User: What is the target, and where does the antibody meet it?

Advisor: It is an ABM domain-containing protein from Comamonadaceae, possibly one domain of a longer chain. The site spans a helical stretch, the loop after it and neighbouring strands. Every structure and outcome here is a computed prediction, and none comes from an assay.

User: The target sequence is: MRAVMVRYRVKPEMAAENERLVRAVYAELQAVKPAGLSYQTHKLADGVSFVHVAMYGDGVLESPLPGLTAFKAFTADIKARCDELPVTQELQPIGFFSSLS

The starting antibody Fv is: VH: DVQLQESGPGLVKPSQSLSLTCSVTGYSIDNSYYWSWIRQFPGNKLEWMGYISGNGKTYFNPSLKSRFSITRDTSKNQFFLKLNSVTTEDTATYYCTRERVLSFHFDFWGQGTSVTVSS VL: DIQLTQTTSSLSASLGDRVTISCRASQDIRGRVNWYQQKPDGTVKLLIYYTSGLHSGVPSRFTASGSGRDYSLAISNLEQEDIATYFCQQYRNEPWTFGGGTKLEIK

The predicted pose of the binder on its target:
Amino acid sequence: MRAVMVRYRVKPEMAAENERLVRAVYAELQAVKPAGLSYQTHKLADGVSFVHVAMYGDGVLESPLPGLTAFKAFTADIKARCDELPVTQELQPIGFFSSLS
Amino acid sequence: DVQLQESGPGLVKPSQSLSLTCSVTGYSIDNSYYWSWIRQFPGNKLEWMGYISGNGKTYFNPSLKSRFSITRDTSKNQFFLKLNSVTTEDTATYYCTRERVLSFHFDFWGQGTSVTVSS
Amino acid sequence: DIQLTQTTSSLSASLGDRVTISCRASQDIRGRVNWYQQKPDGTVKLLIYYTSGLHSGVPSRFTASGSGRDYSLAISNLEQEDIATYFCQQYRNEPWTFGGGTKLEIK
Repeated sequence: MRAVMVRYRVKPEMAAENERLVRAVYAELQAVKPAGLSYQTHKLADGVSFVHVAMYGDGVLESPLPGLTAFKAFTADIKARCDELPVTQELQPIGFFSSLS
Repeated sequence: DVQLQESGPGLVKPSQSLSLTCSVTGYSIDNSYYWSWIRQFPGNKLEWMGYISGNGKTYFNPSLKSRFSITRDTSKNQFFLKLNSVTTEDTATYYCTRERVLSFHFDFWGQGTSVTVSS
Repeated sequence: DIQLTQTTSSLSASLGDRVTISCRASQDIRGRVNWYQQKPDGTVKLLIYYTSGLHSGVPSRFTASGSGRDYSLAISNLEQEDIATYFCQQYRNEPWTFGGGTKLEIK
């Protein structure tokens, strides 16, 4: 199992647009339901900072995210939306638990 | 297996336009990655030229502004550079690359194609 | 533009040695540094992303670190295949820029 974190900060006037683009990614994920992906996105209390965490099951060699139409739209202009450009870091998974169902 | 391959003329006369093709195999360019051009001058200096995104938007190094454009043909899985009004200072090895979104590193490079601008 | 300086343009070392290649930015780049290897035939490969992240398939004898303006790439247990020129690259601000390269030769 592998995990990555992406973090960035958008310009205040672009926060609503960034959230709209991210919500479109989640709408597509709900329709496609790619196997072996756990994905979450959070906006920090400042209203402009975002964190994405992706986890991939064993045997998932390529992320399904780059192939999504909504993900292409989300990433196409992300530089122009940002005050702080994205940073991607590989994570070592230590644990996972959820009872939100 | 992702492979990138540059093609085009090795010699261009001053004031003309340089056109190069990057052919991509093993991966669709109609994807969220950035498809980039980087050149290496004599003396090893590397210069990022710009990219075309998965939905066709372009971003360029300001030093190349109105002279430079990138286009693509997704049906052929190719992207292109055009550099107008070349001078001898545009003599370089030109690489096409795949630039990873959200981390901005170049994870696949073509073999490079040498271009000389000379009368 | 952010300038990256690799003050050592070439190094000579022996098989099995450890070498360190430095990269200094003209301003704080907040860890937004990648490292590349260019073989003598011109082939370029990514080694390190975001200061210290090891790219898939890169041997663990490659390590990197740094903060602020100062970053380094270290190669342990030098092998013949490590003959190459090594470049740092920043992505703090556009345009993306590269260091001038450090050529590694093995005696």

How does it sit?

Advisor: With each chain numbered sequentially, heavy-chain CDR-H1 and CDR-H2 cover the target's helical stretch from P66 to K79. CDR-H3 reaches between that helix and the strand carrying T88, while the light chain lies along target E84 to V87. This design is the first incumbent, the running best on which each round builds and against which it is judged.

User: The first round is heavy-chain Y34F+N55Q+Y59R with light-chain Y50L. What happens?

Advisor: The modelled interface deteriorates. In CDR-H1, F34 lacks the hydroxyl that bonded to the backbone of target T75, and in CDR-L2, L50 loses the hydrogen bond to target R7. CDR-H2's Q55 packs more closely against the helix, while R59 only grazes it. The lost hydroxyls may outweigh the new contacts, which include a salt bridge to target K79.

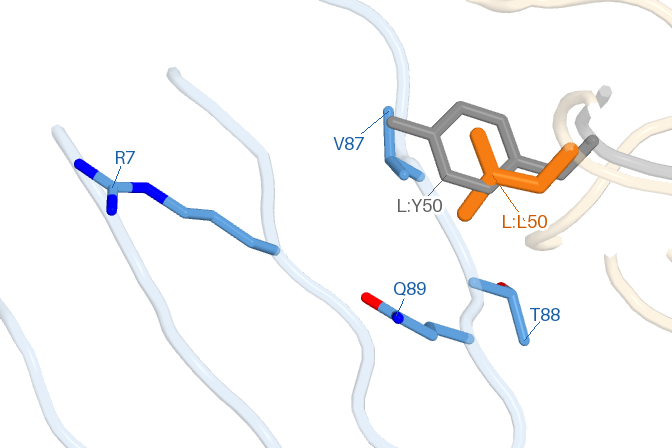
Light-chain Y50L beside target R7, V87, T88 and Q89, with the old side chain gray, the new one orange and the target blue. Only one of the repeated predictions is pictured each time, with dashes for its possible hydrogen bonds; the text follows the consensus of the predictions, so the two can differ.

User: What about heavy-chain Y27L+N31D+S32L+Y59Q?

Advisor: This design is predicted to bind much more weakly. D31 gives up asparagine's contacts with target P66 and G67, L32 loses the backbone hydrogen bond to P66, and heavy-chain D30 loses its salt bridge to target K72. L27 and Q59 make no lasting contact. A bulky leucine may be displacing CDR-H1.

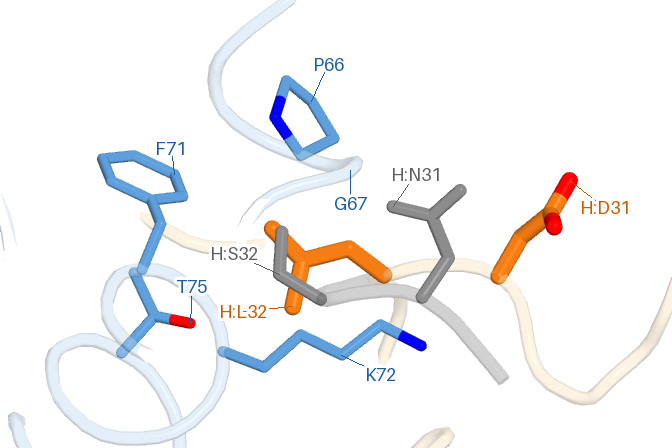
Heavy-chain S32L+N31D near target P66, G67, F71 and K72.

User: And heavy-chain Y51H with light-chain R32S?

Advisor: Predicted binding weakens. In CDR-H2, histidine keeps tyrosine's hydrogen bond and packing with target K79. The likelier cost is in CDR-L1, where serine seems too short to replace arginine against target V87 and the L85 backbone.

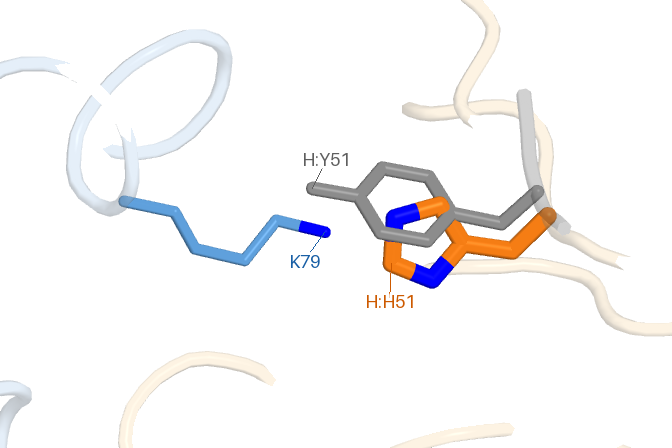
Heavy-chain Y51H beside target K79.

User: How does heavy-chain D30Q+L102M fare?

Advisor: The modelled interface is about as good as before, and the incumbent stays. Q30 has no salt bridge to target K72, but bonds to it through the backbone. In CDR-H3, flexible methionine keeps leucine's largely hydrophobic contacts and also reaches target Y8 and F74. The swaps may be neutral or may offset each other.

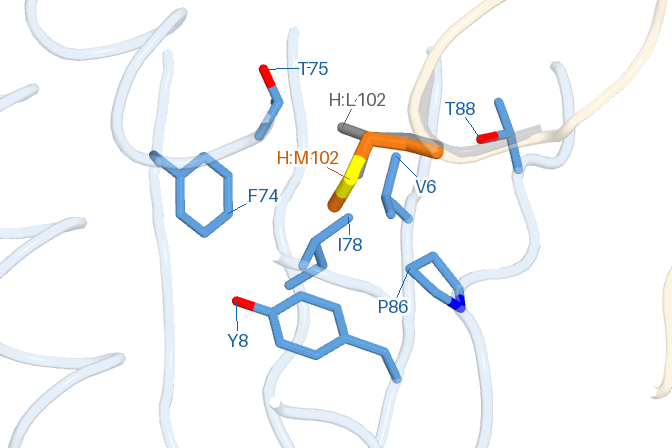
Heavy-chain L102M among target V6, Y8, F74, I78 and P86.

User: What comes of heavy-chain V101T+F104L?

Advisor: The modelled interface improves, making this the incumbent. T101 packs against target T75 as valine did, while L104 trades phenylalanine's contacts with target K79 and P86 for L85. Heavy-chain Y34 now leans on K79, and heavy-chain E99 forms a salt bridge with it. A smaller CDR-H3 residue may let its neighbours settle around the lysine, though neither swap is tested alone.

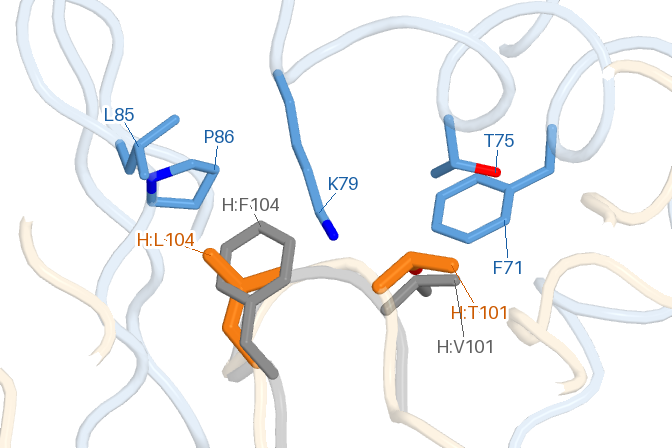
Heavy-chain F104L+V101T near target T75, K79, L85 and P86.

User: Next is heavy-chain G54A with light-chain E94D.

Advisor: Predicted binding holds about steady, so neither is kept. Alanine's methyl group adds packing against target K72, and the shorter acid in CDR-L3 still pairs with target K79. Heavy-chain E99 loses its bridge to K79, perhaps cancelling any gain.

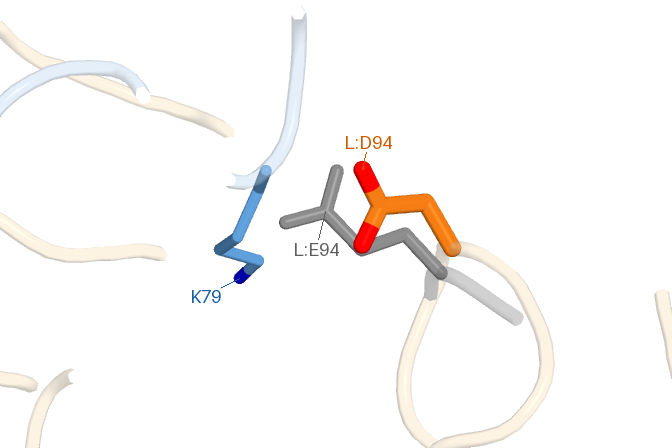
Light-chain E94D beside target K79.

User: What about heavy-chain Y34E+L102F with light-chain Y91S+W96S?

Advisor: The modelled interface deteriorates sharply. E34 loses the hydrogen bond to target T75 and the packing on K79, and S96 no longer reaches K79 or L85. S91 stays marginal, while F102 retains leucine's contacts. Stripping aromatic rings from around the lysine is a plausible cause.

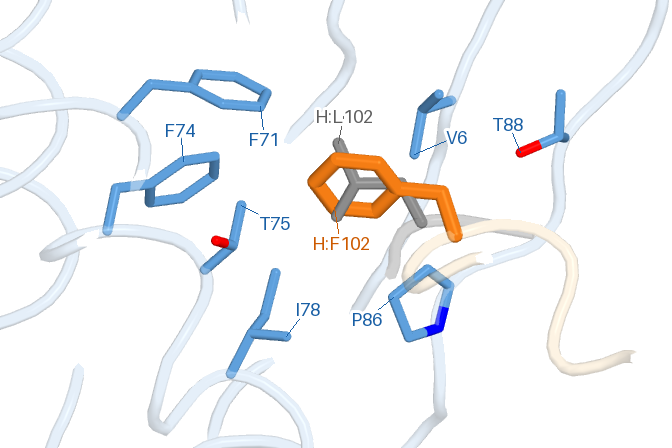
Heavy-chain L102F among target V6, F71, F74, I78 and P86.

User: And heavy-chain L104M with light-chain Y91F?

Advisor: There is little change in predicted binding, and the incumbent stands. M104 shifts from target L85 to K79 and P86, and F91 packs against target V87. Light-chain R32 loses its bond to the L85 backbone, so contacts seem mostly to be exchanged.

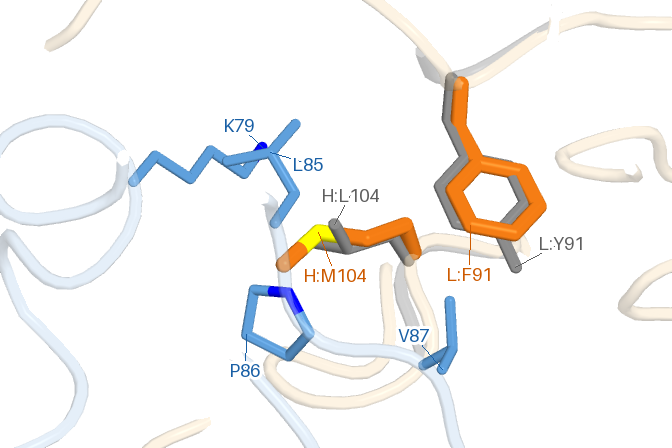
Heavy-chain L104M and light-chain Y91F near target K79, L85, P86 and V87.

User: What does heavy-chain S32F+S103L do?

Advisor: It is predicted to bind far more weakly. F32 loses serine's backbone bond to target P66 and its contact with F71, and heavy-chain N31 and Y33 also come off P66. L103 packs on target T88 as serine did. Bulk at heavy-chain 32 again appears to pry CDR-H1 away.

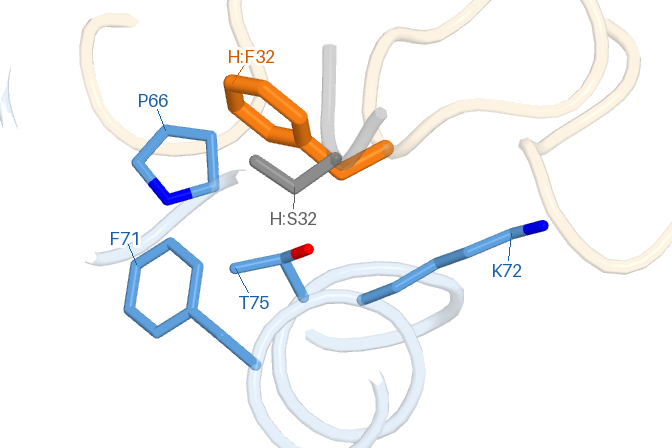
Heavy-chain S32F near target P66, F71 and K72.

User: Now heavy-chain S53N+G54A+N55L with light-chain R32Y?

Advisor: Predicted binding tightens, and all four swaps enter the incumbent. In CDR-H2, N53's amide adds a hydrogen bond to the backbone of target A76, A54 packs against K72, and L55 stays on A76. Light-chain Y32 gives up arginine's salt bridge to target E84 and contact with V87, but keeps the L85 backbone bond and packs on that leucine. Credit cannot be divided, although G54A brought no net gain in its earlier pairing.

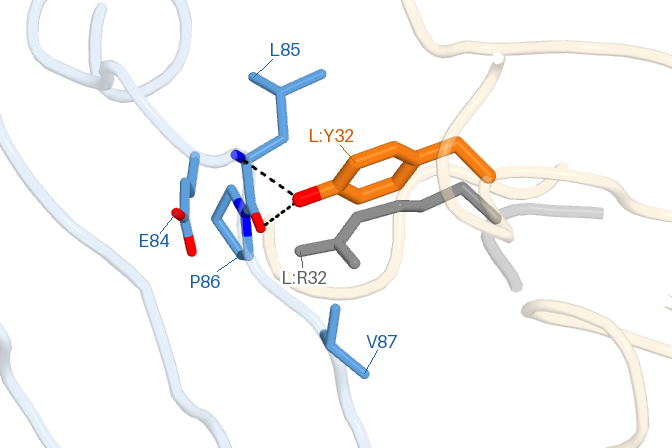
Light-chain R32Y near target E84, L85 and V87.

User: How about heavy-chain S32A with light-chain W96Y?

Advisor: The modelled interface improves, and both swaps carry forward. A32 loses a hydrogen bond to target T75 but is small enough to preserve the P66 backbone bond and surrounding packing. Where tryptophan only packed against target K79, Y96 hydrogen-bonds to it, and heavy-chain Y51 regains its own bond. Hydroxyls accepting bonds from the lysine's amine may more than repay the loss of heavy-chain E99's salt bridge.

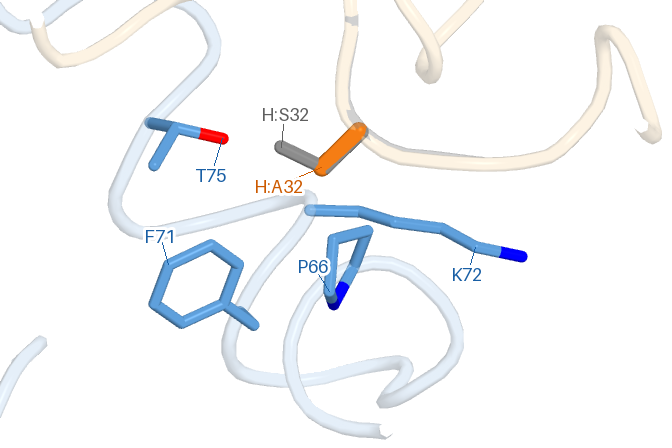
Heavy-chain S32A near target P66, F71, K72 and T75.

User: What follows from heavy-chain D30L+S103T?

Advisor: Binding is predicted to be weaker. L30 keeps the backbone bond to target K72 but loses the salt bridge, while T103 gains a hydrogen bond to target T88. The earlier glutamine design lacked that bridge without net harm, so the problem may be a greasy side chain beside a charge.

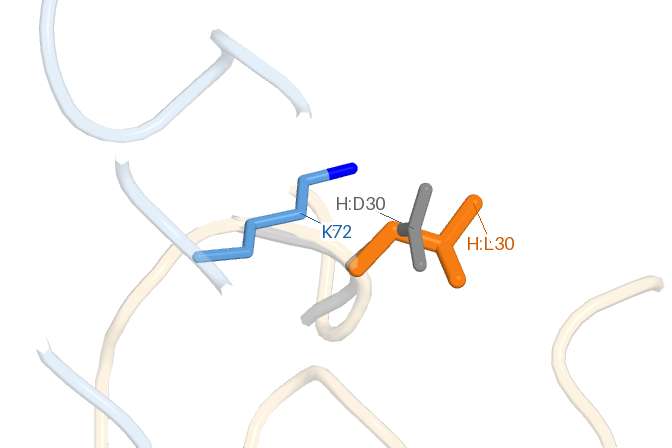
Heavy-chain D30L beside target K72.

User: And heavy-chain N31H with light-chain Y32I?

Advisor: The modelled interface deteriorates. H31 still packs on target P66 and adds G67, but I32 loses both the hydrogen bond and the packing with target L85. Light-chain Y91 leaves L85 too. As with serine, light-chain 32 seems to lack the reach and donor group that arginine and tyrosine supply.

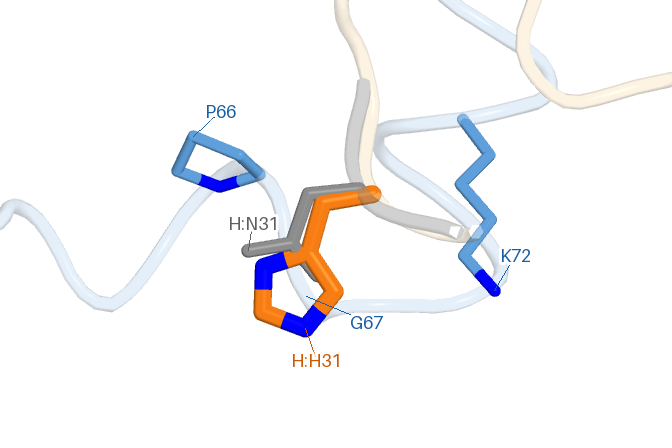
Heavy-chain N31H near target P66, G67 and K72.

User: What about heavy-chain L104I with light-chain Y91E?

Advisor: This pair is predicted to bind more weakly. I104 keeps target K79 but loses L85, which E91 hardly reaches, and heavy-chain Y51 loses its K79 bond. A carboxylate is probably a poor replacement for a ring beside the target's hydrophobic leucine.

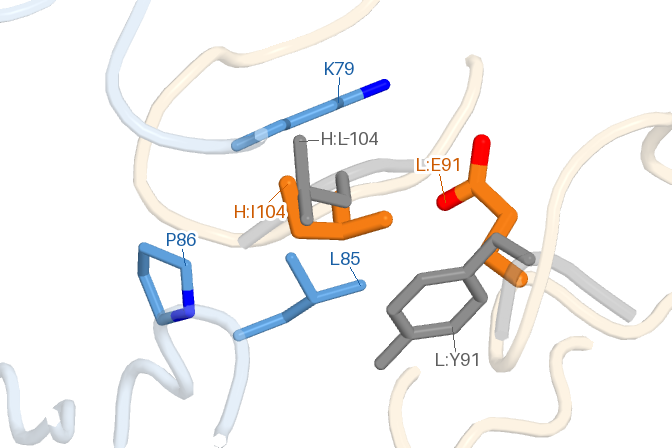
Heavy-chain L104I and light-chain Y91E near target K79, L85 and P86.

User: Then heavy-chain Y33T+T101R+S103G with light-chain R30E?

Advisor: Predicted binding weakens. T33 falls short of target P66, and light-chain E30 loses arginine's salt bridge to target E84, whose charge it now shares. R101 still packs on target T75 and G103 remains peripheral, so the losses at P66 and E84 are the likelier causes.

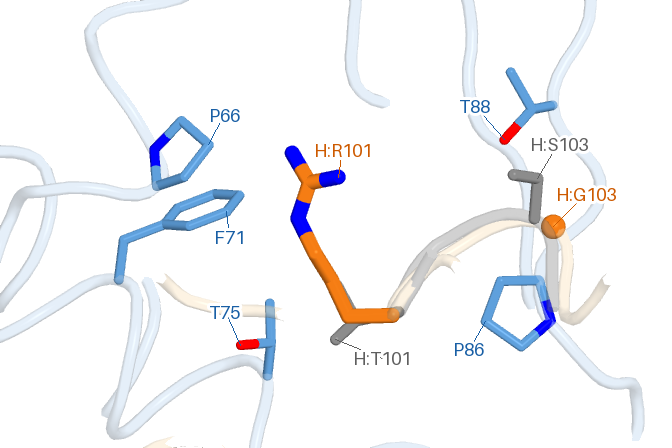
Heavy-chain T101R+S103G near target T75, P86 and T88.

User: How does heavy-chain N31L+L104Y turn out?

Advisor: The modelled interface deteriorates greatly. L31 still rests on target P66. Y104 moves from target L85 to P86 while touching K79, and heavy-chain Y34 and Y51 both lose that lysine. The ring may crowd them out, consistent with the earlier gain when phenylalanine left, though N31L could contribute.

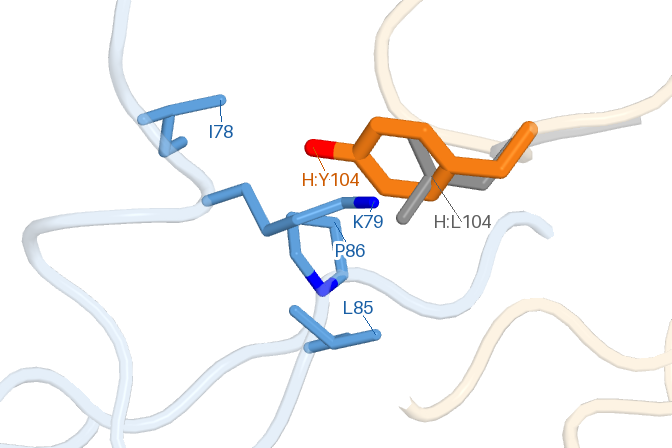
Heavy-chain L104Y near target I78, K79, L85 and P86.

User: And heavy-chain L102V with light-chain Y50G?

Advisor: Weaker binding is predicted. V102 keeps target V6 and the backbone bond to T88, but no longer reaches F71, T75, I78 or P86. G50 has no side chain to cover target V87. Both swaps probably leave hydrophobic surface unfilled.

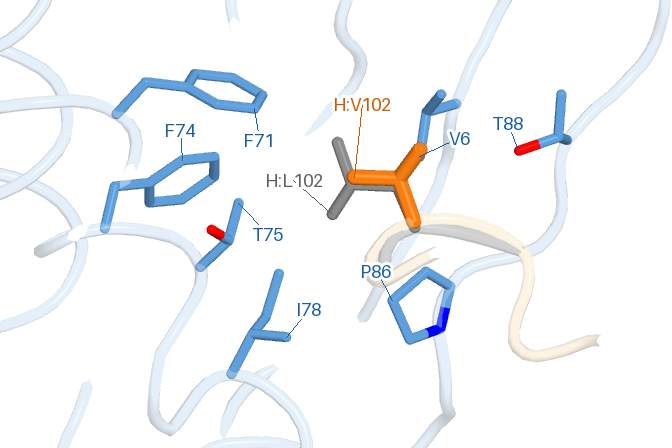
Heavy-chain L102V among target V6, F71, T75, I78, P86 and T88.

User: Which design is best overall?

Advisor: The incumbent, carrying heavy-chain S32A+S53N+G54A+N55L+V101T+F104L and light-chain R32Y+W96Y. It is predicted to bind far more tightly than the start, and its interface is modelled with confidence.

Its sequence is: VH: DVQLQESGPGLVKPSQSLSLTCSVTGYSIDNAYYWSWIRQFPGNKLEWMGYINALGKTYFNPSLKSRFSITRDTSKNQFFLKLNSVTTEDTATYYCTRERTLSLHFDFWGQGTSVTVSS VL: DIQLTQTTSSLSASLGDRVTISCRASQDIRGYVNWYQQKPDGTVKLLIYYTSGLHSGVPSRFTASGSGRDYSLAISNLEQEDIATYFCQQYRNEPYTFGGGTKLEIK

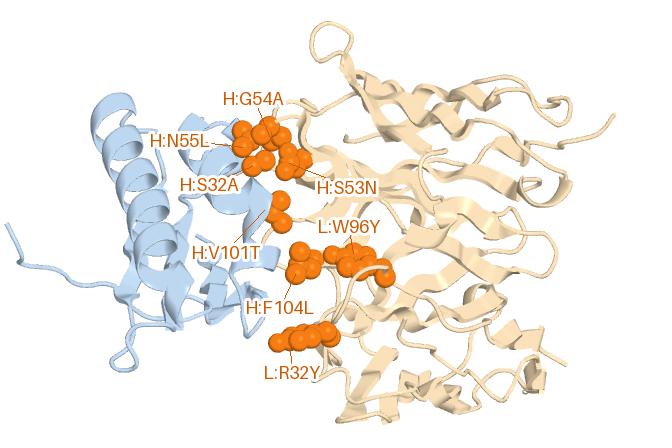
The final complex, with the target pale blue, the antibody pale orange and side chains that differ from the start as orange spheres.

User: So what does this target want from a binder?

Advisor: The predictions favor surrounding target K79 with tyrosines at heavy-chain 34 and 51 and light-chain 96, plus an acid at light-chain 94. Heavy-chain 102 suits leucine or methionine, long enough to fill the hydrophobic patch by target V6, F71 and I78. Heavy-chain 104 suits the same pair.

Along the helix, they favor a small heavy-chain 32 against target P66, a polar heavy-chain 30 by K72, and heavy-chain N53 bonding to the A76 backbone. Along the target's E84 to V87, they favor light-chain R30 for its charge, a long hydrogen-bond donor such as tyrosine at light-chain 32, and rings at light-chain 50 and 91.

They argue against bulk at heavy-chain 32, a ring at heavy-chain 104, shrinking the contacting aromatics to small residues, and acids facing target E84 or L85. Since every round combines swaps, these preferences remain inferences.